Scientist: This site presents an exposed strand edge beside two phenylalanines, ringed by polar and charged side chains. How does a minibinder satisfy backbone, aromatic rings and charges together? The target is an SCP domain-containing protein from Bacteroidota.

Target sequence: MKLINRSLCLIGMICLLASCSADPETEVLETVNLESHFELAQDQQFANEVLDVINEHRSQLGLSDLQLHVASEDKAIEHTAYMVEQNKMSHDNFFHRSDYLKSKGADKVSENVAYGQRTPEAVVAAWLKSPSHKEAIESDFTHTGIGVISNKNGINYYTQIFIK

Starting binder: METYTLVIFKKGEKEPSFILQDLTKDELVDQVDQFRDQVPNYENYELYYYNDEDGDSWEDAKLKKIEDFLEEQ

The predicted pose of the binder on its target:
Amino acid sequence: MKLINRSLCLIGMICLLASCSADPETEVLETVNLESHFELAQDQQFANEVLDVINEHRSQLGLSDLQLHVASEDKAIEHTAYMVEQNKMSHDNFFHRSDYLKSKGADKVSENVAYGQRTPEAVVAAWLKSPSHKEAIESDFTHTGIGVISNKNGINYYTQIFIK
Amino acid sequence: METYTLVIFKKGEKEPSFILQDLTKDELVDQVDQFRDQVPNYENYELYYYNDEDGDSWEDAKLKKIEDFLEEQ
């Protein structure tokens, strides 16, 4: 029975939204963890669409598609949840994630993060406007994983991990 | 705002092990500190950076040693 329930009960996920929420949602989730609801769930369809937009871009440049890599996706989801809980975009603990992925066979690891874009096209466009994020998307990486999680206000956080 | 890319190579290798992009000055310093804290054999690596305005990729940019950046802070 895989009914699985992962952390659904985060609706108390509060951020600085309408009233600069400083609600300690993260602390509540860590201490109670009874029923998370909607707040820290991966939006898998959205993540898949982001990958599709990126691979369409790569195809137009004659580059191979990035393939989904489950371990990279798991780490991207984990970090995206962390950023939502911190109410802050960051690369915190990147080297722990990267060491784990290198232990699974990755030779080179990179990471893009974003916050606020509402569509797959918008987040990819934002990354492509930054020369360094664009370079990651257009480089010789072979696999990727993408985390997409909304905060309580419906605002998305994004992590994309690239490996070769 | 000025952003930087951190590029880290294992000594003797021509491909980077880690690349982190779009870092502010404070974030670059913080990520160097995190690298030294999180990677046990960090002395086996060489850390470089470039200003994102000066290059479109790590292969084309003139990489500078991270020590030069830290001395300016």

Colleague: All the structures and binding effects here are judgments from a computer model, not measurements. The binder's second strand pairs with the target's edge at Val109, while its first helix lies against the target's Asp92 to His96.

Scientist: What happens with asparagine in place of Gln34, a helix residue that hydrogen-bonds to the target's Asp92 and Asn93 backbone?

Colleague: Predicted affinity falls, so the starting design remains the incumbent, the best so far and the base for the next mutant. The shorter amide may not reach those partners, but the model gives no reliable structure to check.

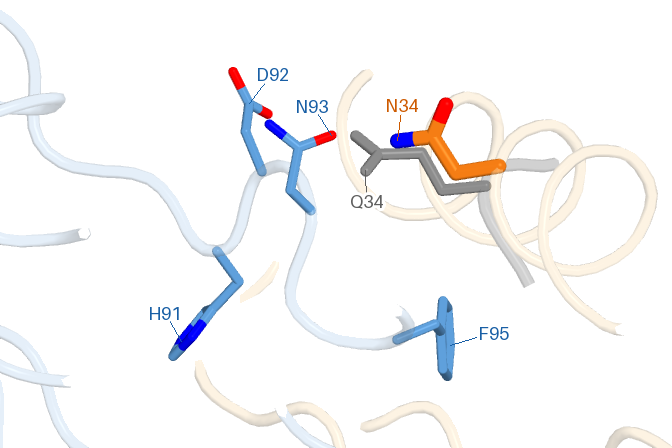
Asparagine (orange) in place of binder Gln34 (gray), with target Asp92 and Asn93 in blue. The close-ups each come from a single predicted structure, whose polar contacts are dashed; a bond that most other predictions lack is treated as absent in the text.

Scientist: And histidine in place of Gln21? That strand residue rests on the target's Ser132 and hydrogen-bonds to its backbone and to Glu135.

Colleague: Predicted binding is much stronger, making this the incumbent. Histidine still rests on Ser132 and bonds to Glu135, though the backbone bond goes. A rigid ring may fit better, but the contacts hardly explain so large a gain.

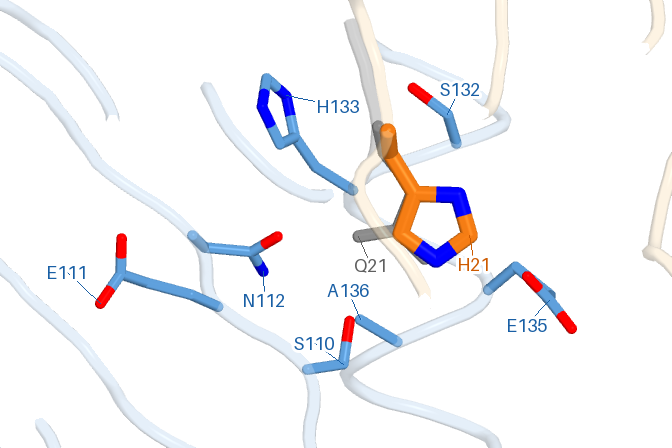
Histidine in place of Gln21, with target Ser132, His133 and Glu135.

Scientist: What about threonine in place of Ser57, in a loop against the target's Glu135?

Colleague: It is a poorer predicted binder and is dropped. Threonine still touches Glu135, which now hydrogen-bonds to the binder's Tyr50 and Trp58 backbone instead of His21. That exchange may be unfavorable.

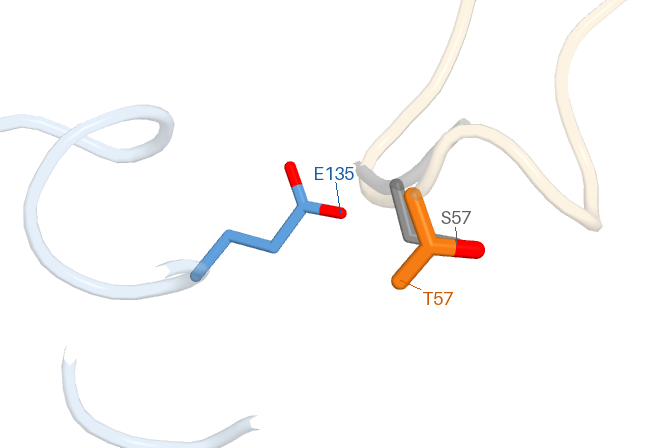
Threonine in place of Ser57, with target Glu135.

Scientist: The binder's Gln38, on the helix, lies against target Asn93, Phe95 and His96, hydrogen-bonding to the backbone of the last two. How does tyrosine fare in its place?

Colleague: Predicted affinity falls sharply, so glutamine stays. Tyrosine contacts the target's Phe95, His96 and Asp99 but makes neither backbone bond, and binder Gln34 loses its bond to Asp92, among other shifts. Aromatic bulk apparently cannot make up for those polar anchors.

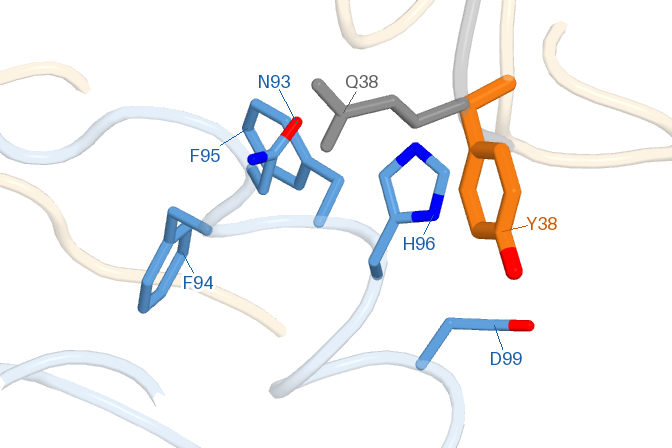
Tyrosine in place of Gln38, with target Phe95, His96 and Asp99.

Scientist: And aspartate in place of Gln31, a helix residue that only grazes the target's His91, Asp92, Phe94 and Phe95?

Colleague: Predicted binding is far weaker than the incumbent's. Aspartate just brushes Phe95, and the binder's Ser17 and His21 lose hydrogen bonds to target Lys102 and Glu135. A carboxylate is probably costly beside nonpolar rings and the acidic Asp92.

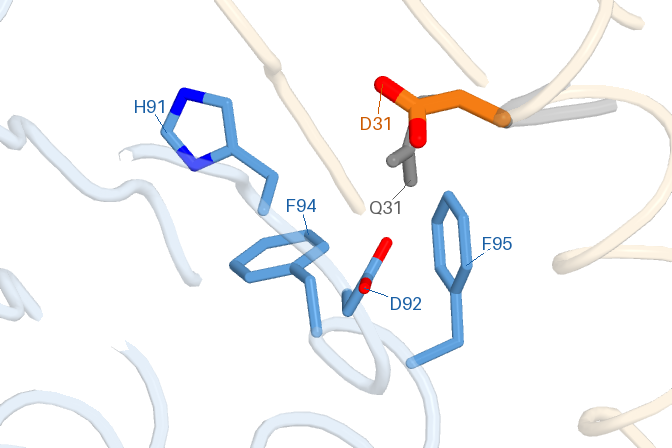
Aspartate in place of Gln31, with target His91, Asp92, Phe94 and Phe95.

Scientist: What of histidine in place of Asp22, on the pairing strand against the target's His133?

Colleague: Predicted affinity rises, and His22 joins His21 in the incumbent. It keeps the His133 contact and adds hydrogen bonds to target Ser130 and Ser132, with its backbone also bonding Ser132. Histidine can donate or accept hydrogen bonds, which likely suits these serines.

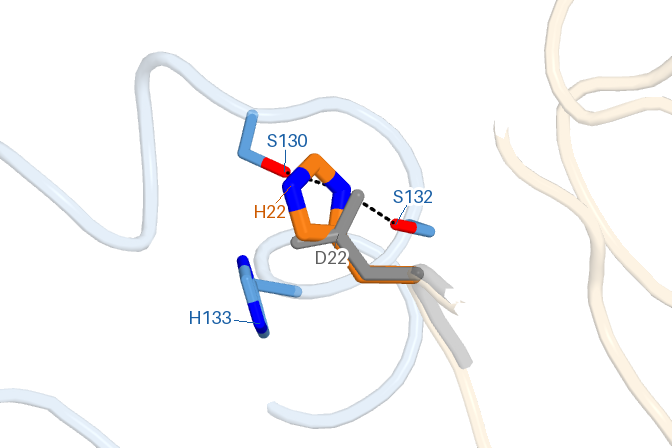
Histidine in place of Asp22, with target Ser130, Ser132 and His133.

Scientist: Take methionine in place of Ile19. This strand residue leans on the target's Lys108, and its backbone bonds to Val109 and Ser110.

Colleague: That mutant is a poorer predicted binder, so isoleucine stays. The backbone bonds survive, but the Lys108 contact disappears. Beta-branched isoleucine favors strands and may hold this one steadier than flexible methionine does.

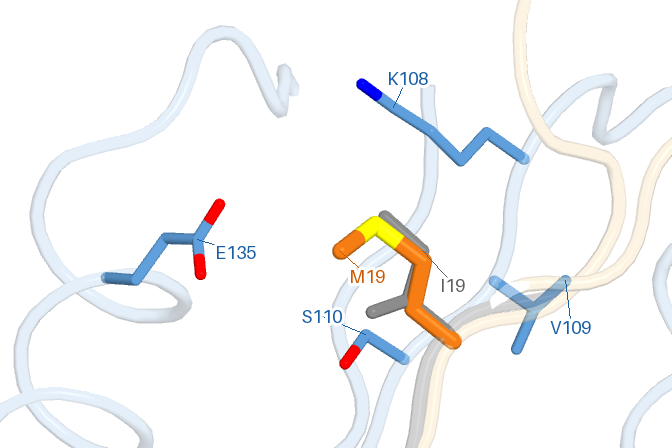
Methionine in place of Ile19, with target Lys108, Val109 and Ser110.

Scientist: How about methionine in place of Gln31, with its glancing contacts to the target's His91, Asp92 and phenylalanine pair?

Colleague: Predicted binding is stronger, and Met31 enters the incumbent. It settles against His91 and Phe95, while binder Leu20 gives up its Phe95 contact. Together with the aspartate result, this suggests a spot suited to a long, nonpolar side chain that can cover ring surfaces.

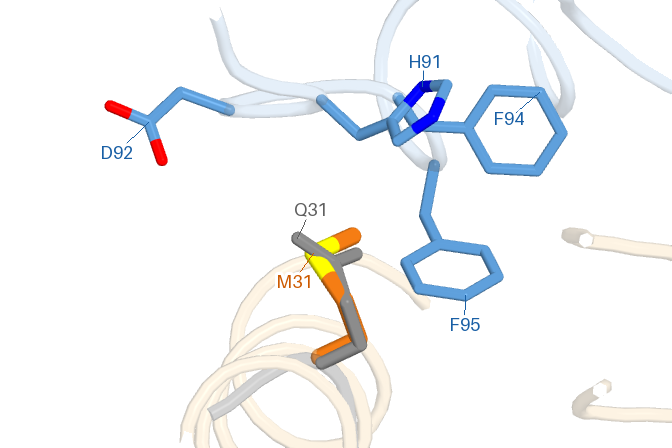
Methionine in place of Gln31, with target His91 and Phe95.

Scientist: On this incumbent, what does methionine in place of Ile19 do? Here isoleucine makes just its backbone bonds to target Val109 and Ser110.

Colleague: Predicted affinity falls again, and the replacement is discarded. Both bonds persist, while binder Ser17 no longer rests on target Lys102. With no Lys108 contact to lose here, strand preference seems the better explanation for both results.

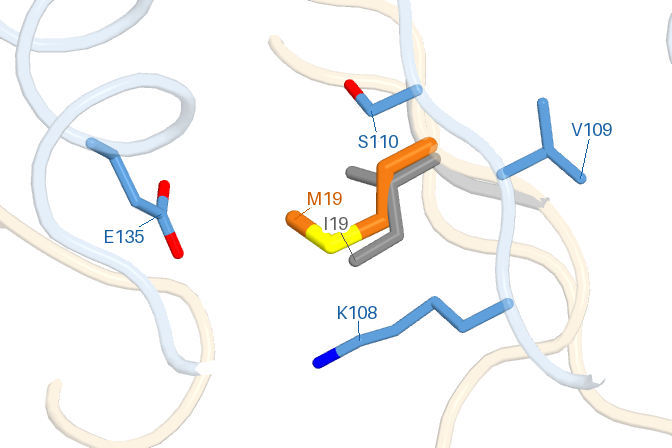
Methionine in place of Ile19, with target Val109 and Ser110.

Scientist: And tyrosine in place of Gln34, the hydrogen-bond partner of target Asp92 and Asn93?

Colleague: It is a far poorer predicted binder than the incumbent. Tyrosine loses both bonds and merely skims target Asp92 and Phe95, and binder Gln38 loses contact with Asn93. Since asparagine also does worse, glutamine's combination of reach and amide probably matters.

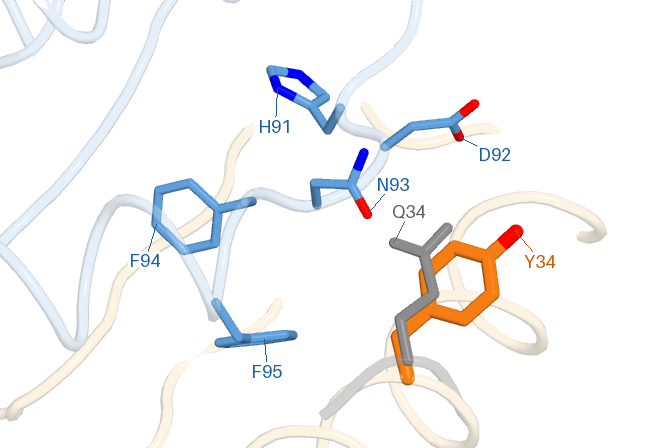
Tyrosine in place of Gln34, with target Asp92, Asn93 and Phe95.

Scientist: What about leucine in place of Phe35, which meets the target's Phe95 from the helix?

Colleague: Predicted binding is weaker, so phenylalanine remains. Leucine still touches Phe95, but presumably offers less surface than a ring and cannot pair with it aromatically.

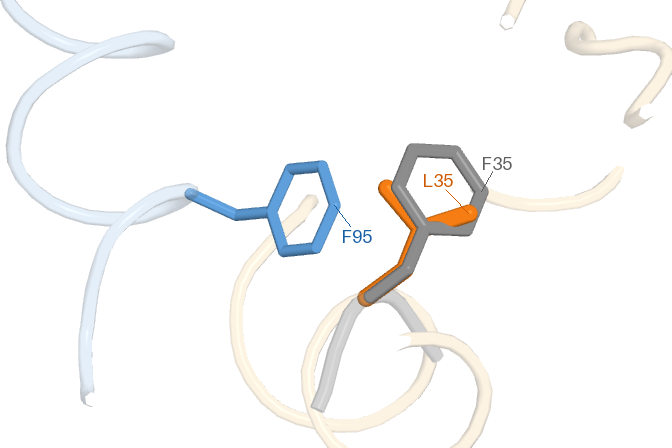
Leucine in place of Phe35, with target Phe95.

Scientist: And glycine in place of Asp56, a loop residue scarcely reaching the target's Glu135?

Colleague: Predicted affinity is about unchanged, and the incumbent stands. Glycine only brushes target Pro131 and Glu135, so the position looks peripheral.

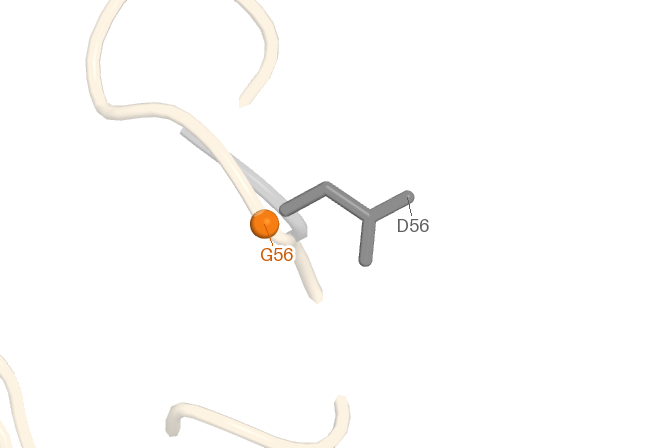
Glycine in place of Asp56, with no target residue close enough to draw.

Scientist: What follows from alanine in place of Pro40, in a loop lightly touching the target's Asp99?

Colleague: Predicted binding stays much the same, and proline is kept. Alanine has no consistent target contact, and there was probably little to lose.

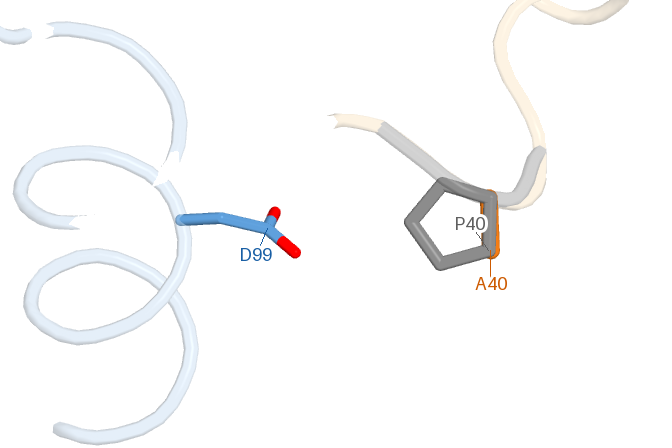
Alanine in place of Pro40, with target Asp99.

Scientist: Consider glutamate in place of Gln38, which contacts target Asn93 and bonds to the backbone of Phe95 and His96.

Colleague: Predicted affinity falls, leaving the incumbent as it is. Glutamate keeps the backbone bonds but no longer nestles against His96. Keeping them may be why it suffers less than tyrosine, while partly burying a charge may explain why it trails glutamine.

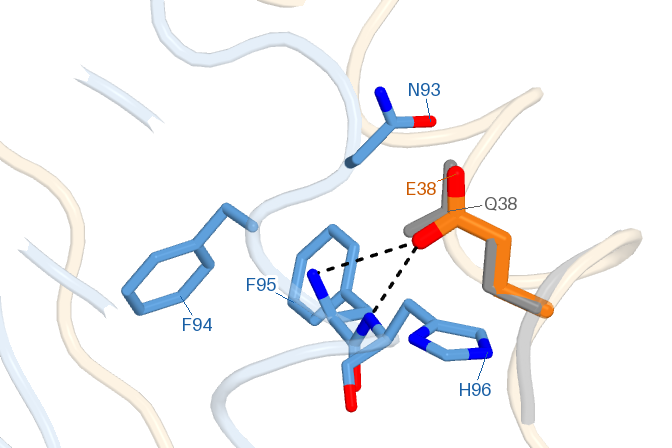
Glutamate in place of Gln38, with target Asn93, Phe95 and His96.

Scientist: And alanine in place of Leu20, which extends from the pairing strand onto the target's His91 and Phe94?

Colleague: Predicted binding is much weaker, so leucine is retained. Alanine's side chain reaches only Phe94, and binder His22 loses a bond to target Ser132. The binder's Met31 now touches Phe94 and its His21 backbone bonds to His91, but these seemingly cannot replace the missing hydrophobic bulk.

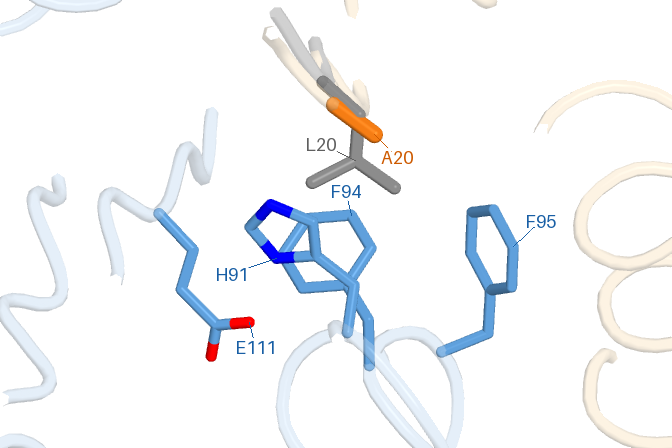
Alanine in place of Leu20, with target His91, Phe94 and Phe95.

Scientist: What about phenylalanine in place of Leu6, on the first strand and just within reach of the target's Phe95?

Colleague: Predicted affinity holds roughly level, and leucine stays. The ring does sit against Phe95, but that residue may already be well enough covered.

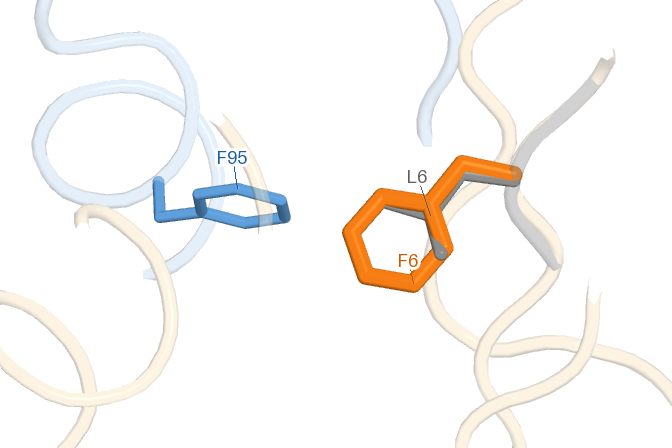
Phenylalanine in place of Leu6, with target Phe95.

Scientist: Which design comes out best overall?

Colleague: The one with histidine in place of Gln21, histidine in place of Asp22 and methionine in place of Gln31. It is a far better predicted binder than the start, with a confidently modelled interface.

Final binder: METYTLVIFKKGEKEPSFILHHLTKDELVDMVDQFRDQVPNYENYELYYYNDEDGDSWEDAKLKKIEDFLEEQ

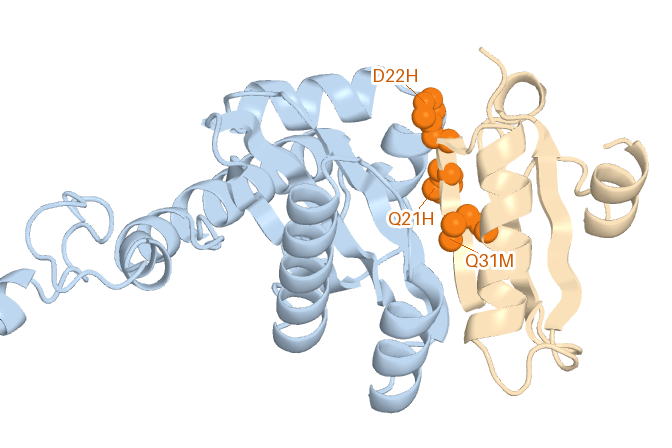
The final complex, with the target pale blue, the binder pale orange and the replaced side chains as orange spheres.

Scientist: So what does this target want from a binder?

Colleague: The predictions favor a strand paired with the target's Val109 through the backbone of binder Ser17 and Ile19, with isoleucine preferred over methionine. Around the target's His91, Phe94 and Phe95, they favor substantial nonpolar side chains: the binder's Leu20, Met31 and aromatic Phe35. Its Ile8, Phe18 and Val39 also cover that patch, though they are untested.

Near the target's Ser132, histidines are favored at binder positions 21 and 22, although in the final model His21 touches target Glu135 without hydrogen-bonding to it. On the binder's helix, Gln34 and Gln38 supply long, neutral amides for the target's Asp92 and nearby backbone.

The predictions argue against acids at binder positions 31 and 38, tyrosine at 34 or 38, smaller side chains at 20, 34 or 35, and threonine at 57. The replacements at fringe positions 6, 40 and 56 make little predicted difference.